The target is a thioredoxin family protein from Alkalibacillus.

Target sequence: MSQTETLQSIEEVRAFVAENDHALLFISSQGCSVCSALWPRIQDELETYDNIALGYVDVDEVKEVSGEYLVFTAPITLVFQNQKEVMREDRFIRIEAFSEKMDLMLT

Starting binder sequence: GEVEIDLPEDVEVYYLRVYFKNGGEAEILVQREYDPEGDIVYRLRALARDKGEVVMFLSVSVYSVEKAKAYIRHFLKIAEEQFQ

Structure prediction before any mutation:
């Protein structure tokens, strides 16, 4: 089962990326209905993997994420492999294609 | 190295291929489109390959060429770091 965290500071975000060989950051904003619909879909798609950590960040609460991870819009899904950003998808993410890429990465 | 990105606001399609010193490559595609509200949007897709295998992927839409350029520079910087 994938592990999920809510990250509440830039220090927590940095540690999360540094401490996990596969990490996904879901970057949301306040009042984002697309974010509310998409985040559960992302979690469901990755639920069965035990080698990826999932992190939720509200950019309005952790403003440093915008500059550090170059976030202009929400939602943004970032995937890191060995501390390197390897995937970036916005709200137009194709879940089936995303899942195929994740399966290749995680298995 | 730093790549010059000449992406004018009126571009319809922009394509860039970059080869890295250690044999990796990246492909960048920007398409100028209209969103459902009728506003101009730049759909940016990029991938990086190592020995033919896709190792990085980016798909985002932005409302300015400056943000598209920022994402392209970000993508290429990370890809270059992987292939050095």
């Amino acid at each position: 089962m994938s592990q999920t965290e809510t990250l509440q500071s830039i220090e927590e975000v940095r540690a999360f990326v540094a401490e996990n060989d596969h990490a996904l950051l879901f970057i949301s904003s306040q009042g984002c209905s697309v974010c509310s619909a998409l985040w559960p879909r992302i979690q469901d798609e990755l639920e069965t993997y035990d080698n990826i950590a999932l992190g939720y960040v509200d950019v309005d609460e952790v403003k440093e994420v915008s500059g550090e991870y170059l976030v202009f819009t929400a939602p943004i899904t970032l995937v890191f492999q060995n501390q390197k950003e390897v995937m970036r998808e916005d709200r137009f993410i194709r879940i089936e294609a995303f899942s195929e890429k994740m399966d290749l990465m995680l298995t | 190295g730093e790549v010059e990105i000449d992406l004018p606001e009126d571009v319809e399609v922009y394509y860039l291929r970059v080869y890295f010193k250690n044999g990796g490559e990246a492909e960048i595609l920007v398409q100028r489109e209209y969103d459902p509200e009728g506003d101009i949007v730049y759909r940016l897709r990029a991938l990086a390959r190592d020995k033919g295998e896709v190792v990085m992927f980016l798909s985002v839409s932005v409302y300015s060429v400056e943000k598209a350029k920022a994402y392209i520079r970000h993508f290429l910087k990370i890809a270059e770091e992987q292939f050095q």

Every structure here, and every verdict on whether a change strengthens, weakens or maintains binding, is computed rather than measured.

We begin with E53R/L58M, two replacements on the binder's fourth strand, and get a better predicted binder. Position 53 has no steady contact before or after, while M58 rests against target R88 as the leucine did. Binder E81 loses its salt bridge to target K84. These contacts don't explain the gain, and neither replacement can be credited alone. Both go forward in the best design so far.

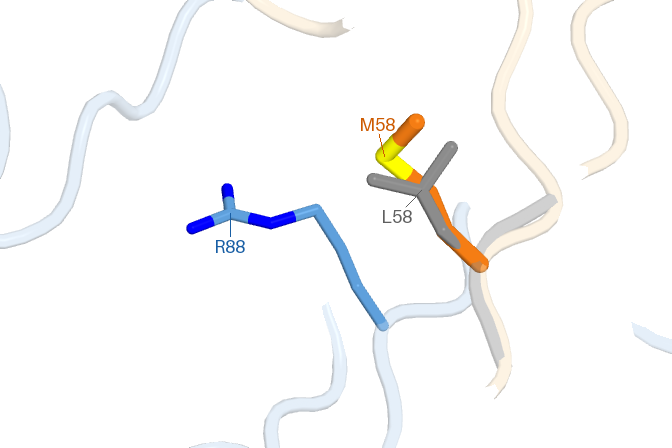
L58M beside target R88, with the old side chain in gray, the new one in orange and the target in blue. Throughout, dashed lines are the polar contacts of just the one model drawn; the discussion ignores those that don't recur across predictions.

Next comes S59Y, on the same strand, and it is a far poorer predicted binder. S59 forms backbone-to-backbone hydrogen bonds with target R88 and D90, as neighboring strands do in a sheet. With tyrosine, the binder adopts a different pose, and Y59 meets target V59, D60, K63, S66 and G67. The large ring probably doesn't fit the original pairing, so serine stays.

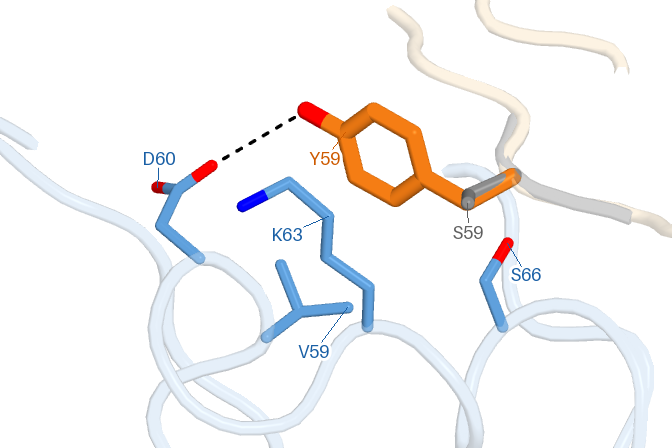
S59Y with target V59, D60, K63 and S66, the old binder superimposed on the new pose.

One residue along, V60I gives a poorer predicted binder. Isoleucine lies against target R88 and D90 just as valine does, so the contacts show no cause. Space may be too tight for even one more carbon. We keep valine.

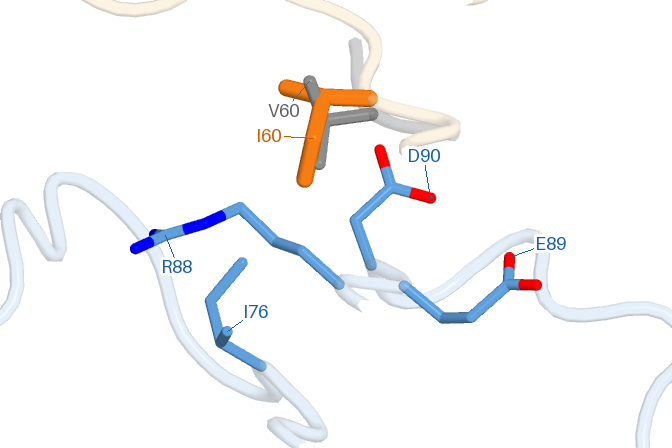
V60I among target I76, R88, E89 and D90.

On the binder's third strand, V41M yields a better predicted binder. Valine has no steady contact, but the longer, flexible methionine reaches target F92, and covering that hydrophobic ring plausibly accounts for the gain. Binder E37 also gains a salt bridge to target R91, and binder Q82 a hydrogen bond to the backbone of target E85. The best design so far now carries V41M/E53R/L58M.

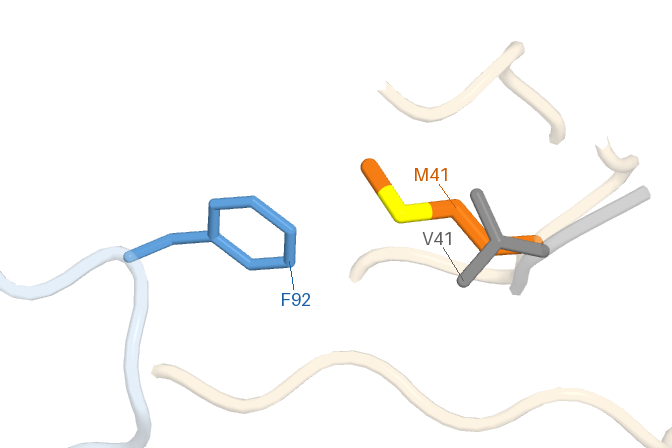
V41M next to target F92.

The following step, G24V/A70E, produces a poorer predicted binder and is set aside. Position 24, on the second strand, has no steady contact either way. Position 70, on the helix, still meets target F72, but a charged glutamate may suit that ring less than alanine does. Binder M56 loses target V86, binder F57 trades target M87 for E89, and binder Q82 loses its hydrogen bond. Either replacement could be responsible.

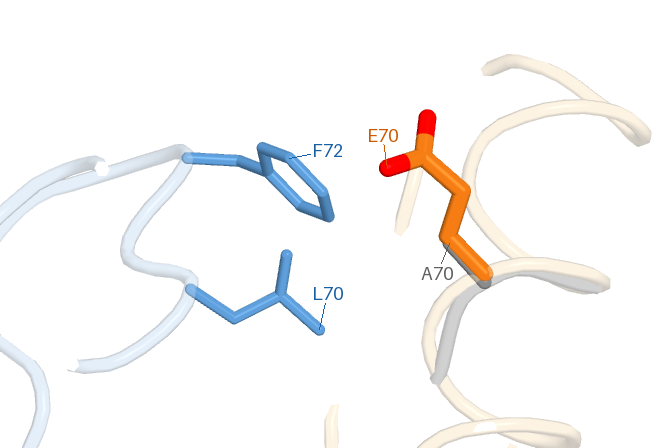
A70E near target L70 and F72.

With Y71W, also on the helix, the design is a much poorer predicted binder. The tyrosine nestles against target L70, F72 and R88 and hydrogen bonds to the backbone of L70. Tryptophan loses that bond and the F72 contact, while binder H74 stops packing against target E85 and binder F57 against target M87. A bulkier ring with no hydroxyl seems ill suited here, and tyrosine stays.

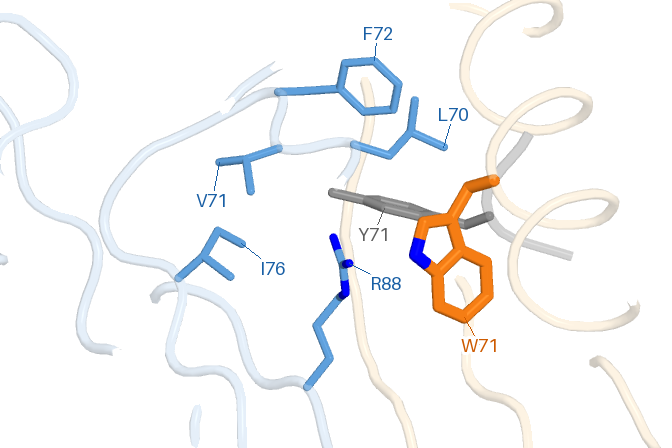
Y71W among target L70, V71, F72, I76 and R88.

I5V, in a binder loop, leaves us with about as good a predicted binder. Neither side chain steadily touches the target, so trimming a carbon presumably matters little. The best design so far is unchanged.

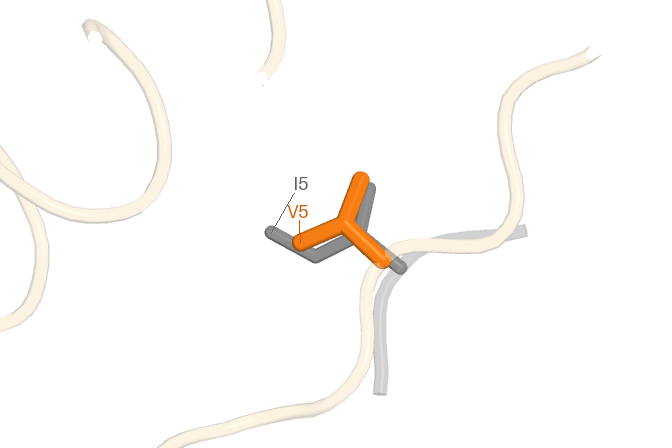
I5V, with no target residue near enough to draw.

Another loop replacement, P36E, makes neither a better nor a poorer predicted binder. Proline leans on target F92, whereas glutamate only grazes target R91 and F92. The salt bridges from binder D35 and E37 to R91 disappear too, which suggests they contribute little. We keep proline.

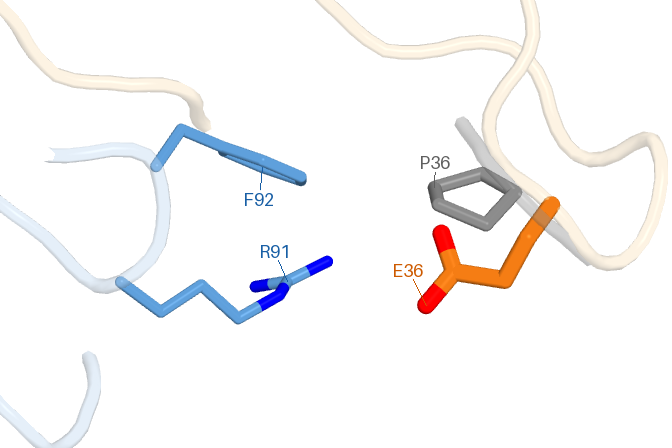
P36E beside target R91 and F92.

Back on the fourth strand, R53Y is a comparable predicted binder. Tyrosine, like arginine, finds no steady partner on the target, so a positive charge here appears unnecessary. With nothing gained, arginine stays.

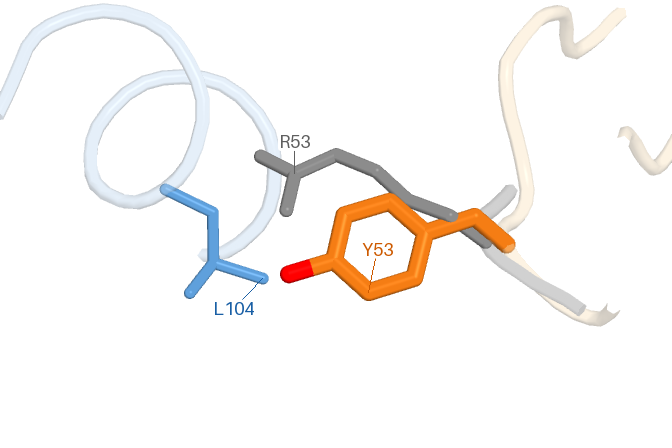
R53Y with target L104.

Now take E37T/S61N, in a loop and the fourth strand: this is a far poorer predicted binder. N61 keeps serine's backbone hydrogen bond to target D90 and its contact with target F92, and even adds a side-chain bond to D90. But binder positions 35 and 37 lose their salt bridges to target R91, binder Y71 its bond to target L70, and binder H74 its packing against target E85. Since P36E shed those bridges harmlessly, the losses along the helix may matter more. Neither replacement is tested alone, and neither is kept.

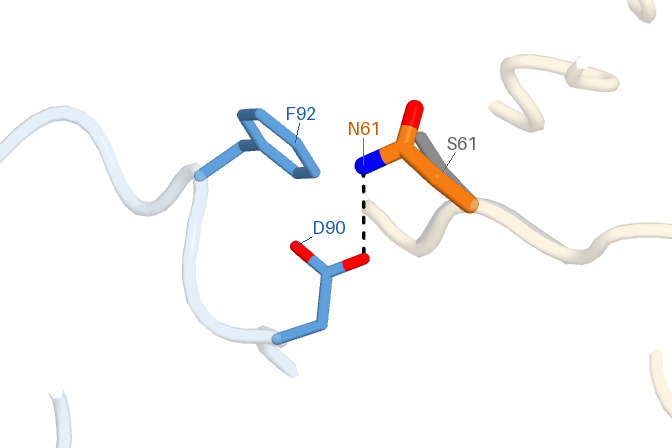
S61N next to target D90 and F92.

Y63L/Y71F, in a loop and the helix, also gives a much poorer predicted binder and is dropped. Phenylalanine preserves the packing against target L70, F72 and R88, but has no hydroxyl to bond with the L70 backbone. Leucine loses the hydrogen bond from binder Y63 to target R91. The salt bridges to R91 also go, and binder R43 takes over from P36 against target F92. The missing hydroxyl at 71 is a plausible cause, though this pair can't establish it.

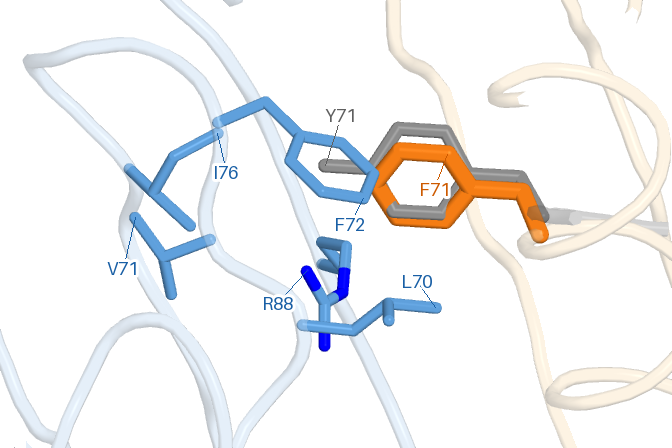
Y71F surrounded by target L70, V71, F72, I76 and R88.

After F57L/Q82Y, on the fourth strand and the helix, we have a roughly equivalent predicted binder. L57 keeps the backbone hydrogen bonds with target V86 and R88 and still touches target M87 and K101, so the aromatic ring looks dispensable. Y82 stays against target K84 but loses glutamine's bond to the backbone of target E85. The pair isn't carried forward.

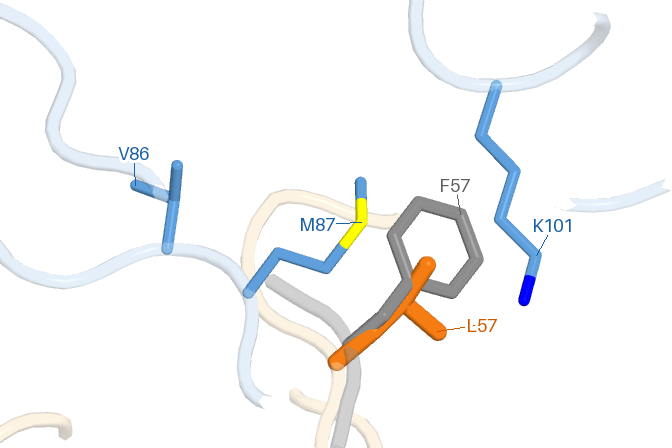
F57L with target V86, M87 and K101.

The next step, S61K/Y71M, again on the fourth strand and the helix, is a far poorer predicted binder. Its position on the target can't be modelled reliably, so there are no new contacts to read. A long lysine may crowd target D90 and F92, and methionine lacks the ring and hydroxyl that tyrosine offers target L70. We can't separate these effects, and keep neither replacement.

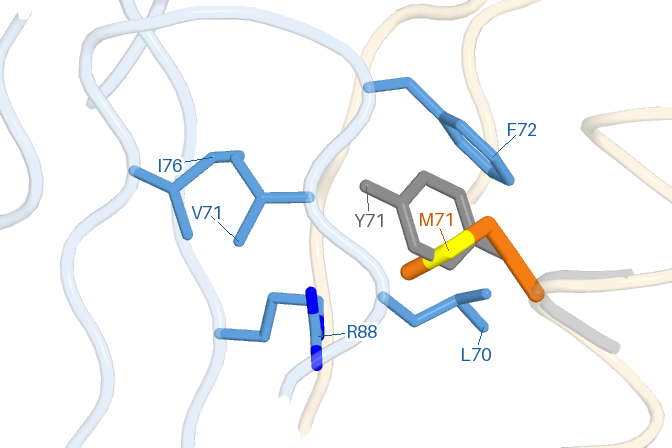
Y71M superimposed on the earlier design's pose, near target L70, F72 and R88.

Y63D, in a loop, comes out as a similarly good predicted binder and isn't adopted. Aspartate gives up the hydrogen bond to target R91, the salt bridges to R91 vanish, and binder P36 leaves target F92, while binder F57 picks up target M105. Y63L/Y71F suffered these same losses, which points toward Y71F as the likelier cause of that earlier drop.

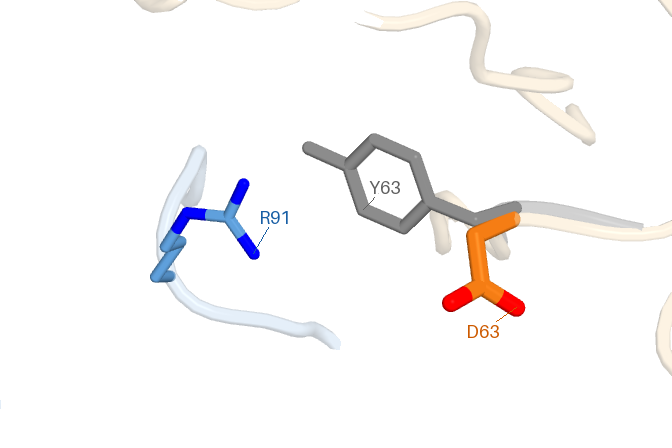
Y63D beside target R91.

Returning to the fourth strand, V60L makes a much poorer predicted binder. Leucine still touches target R88 and D90, but binder H74 no longer packs against target E85, and the salt bridges to target R91 are lost. Binder Y71 gains a hydrogen bond to the backbone of target F72. The larger side chain may be nudging the interface out of place, so valine remains.

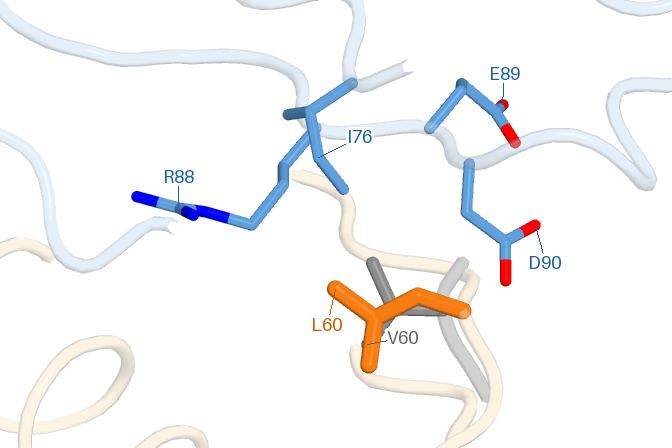
V60L among target I76, R88, E89 and D90.

S59G/E81Q, on the fourth strand and the helix, is a far poorer predicted binder too. The contacts don't explain it: G59 retains the backbone bonds with target R88 and D90, and position 81 only brushes target K84 either way. Glycine's flexibility could destabilize the strand, but its effect isn't isolated. Both replacements are discarded.

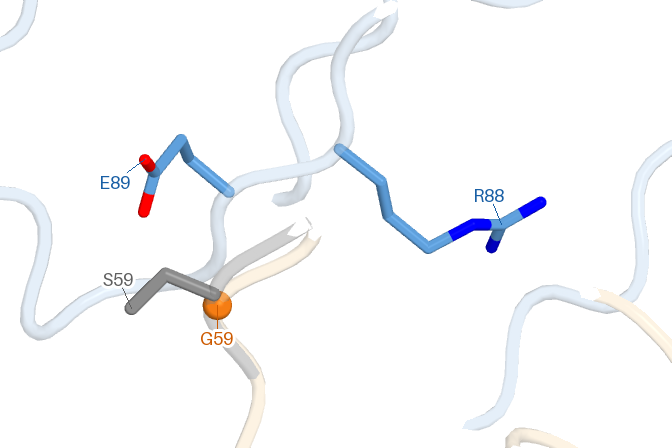
S59G alongside target R88 and E89.

With V60H on the fourth strand, we get a much poorer predicted binder and again keep valine. Histidine retains valine's contacts, reaches target I76 and hydrogen bonds to target D90. Meanwhile, binder A70 loses target F72, and binder H74 loses its packing against target E85. Extra bulk seems to buy local contacts at the helix's expense.

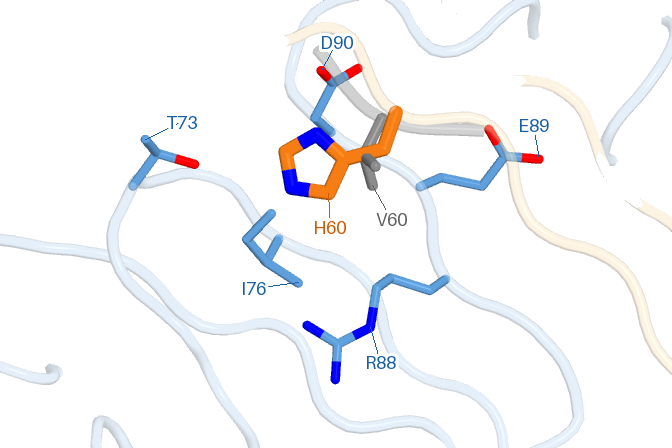
V60H with target T73, I76, R88, E89 and D90.

M58L/K67Y, on the fourth strand and the helix, is about as good a predicted binder as the best design so far, and isn't retained. The restored leucine meets target R88 as methionine does, and tyrosine replaces lysine against target F72. Both positions appear tolerant, although opposing effects could cancel.

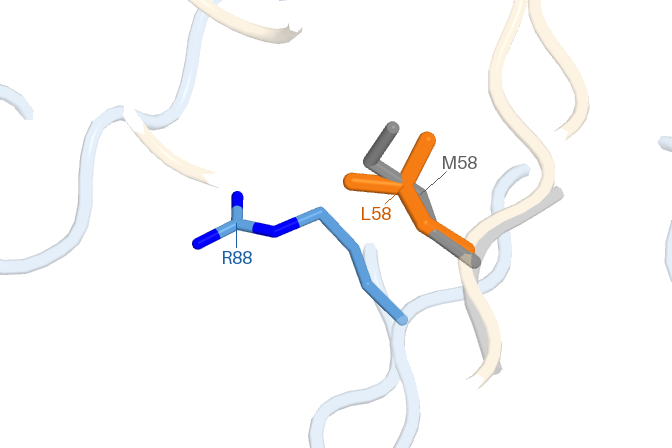
M58L next to target R88.

On the helix, Y71K gives a far poorer predicted binder, with no reliable placement on the target. A flexible, positively charged lysine is probably a poor substitute for a ring lying between the target's hydrophobic L70 and F72 and its positive R88. Tyrosine stays.

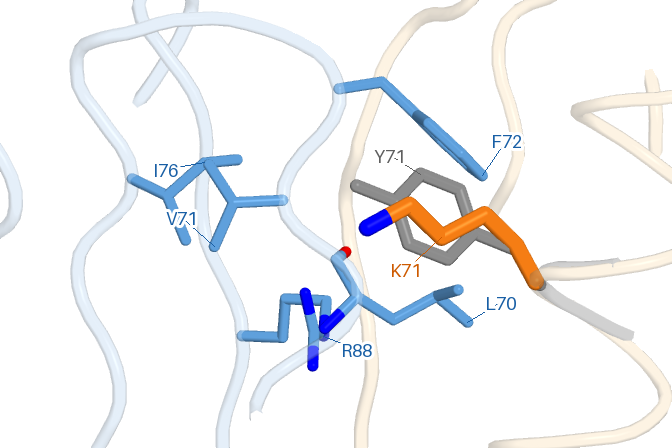
Y71K superimposed on the earlier design's pose, near target L70, F72 and R88.

The best design overall therefore carries V41M/E53R/L58M. It is a far better predicted binder than the starting design, and its interface is modelled with confidence.

Final binder sequence: GEVEIDLPEDVEVYYLRVYFKNGGEAEILVQREYDPEGDIMYRLRALARDKGRVVMFMSVSVYSVEKAKAYIRHFLKIAEEQFQ

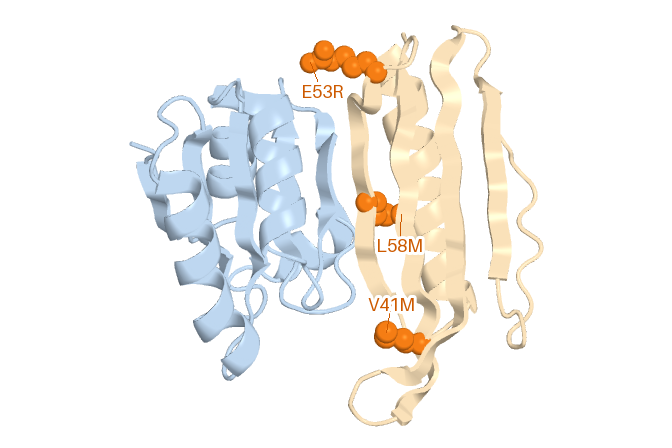
The final complex, with the target in pale blue, the binder in pale orange and the side chains of V41M/E53R/L58M as orange spheres.

So what does this target want? The predictions favor a binder strand whose positions 57 and 59 pair with the backbone of target V86, R88 and D90. Along that strand, they accept phenylalanine or leucine at 57 and methionine or leucine at 58. They favor compact valine at 60, where isoleucine, leucine and histidine all do worse. Serine is the safest choice at 59 and 61: tyrosine at 59 should be avoided, while the other evidence there comes from paired replacements.

On the binder's helix, the predictions favor tyrosine at 71, with its ring against target L70, F72 and R88 and its hydroxyl bonded to the L70 backbone. Every variant lacking it fares much worse. Keeping a small A70 against target F72, and H74 against target E85 and R88, also looks prudent. On the binder's third strand, they reward a methionine at 41, long and hydrophobic enough to reach target F92. By contrast, the polar contacts to target R91 appear expendable, and new hydrogen bonds don't seem to repay disturbing the fit of the strand and helix.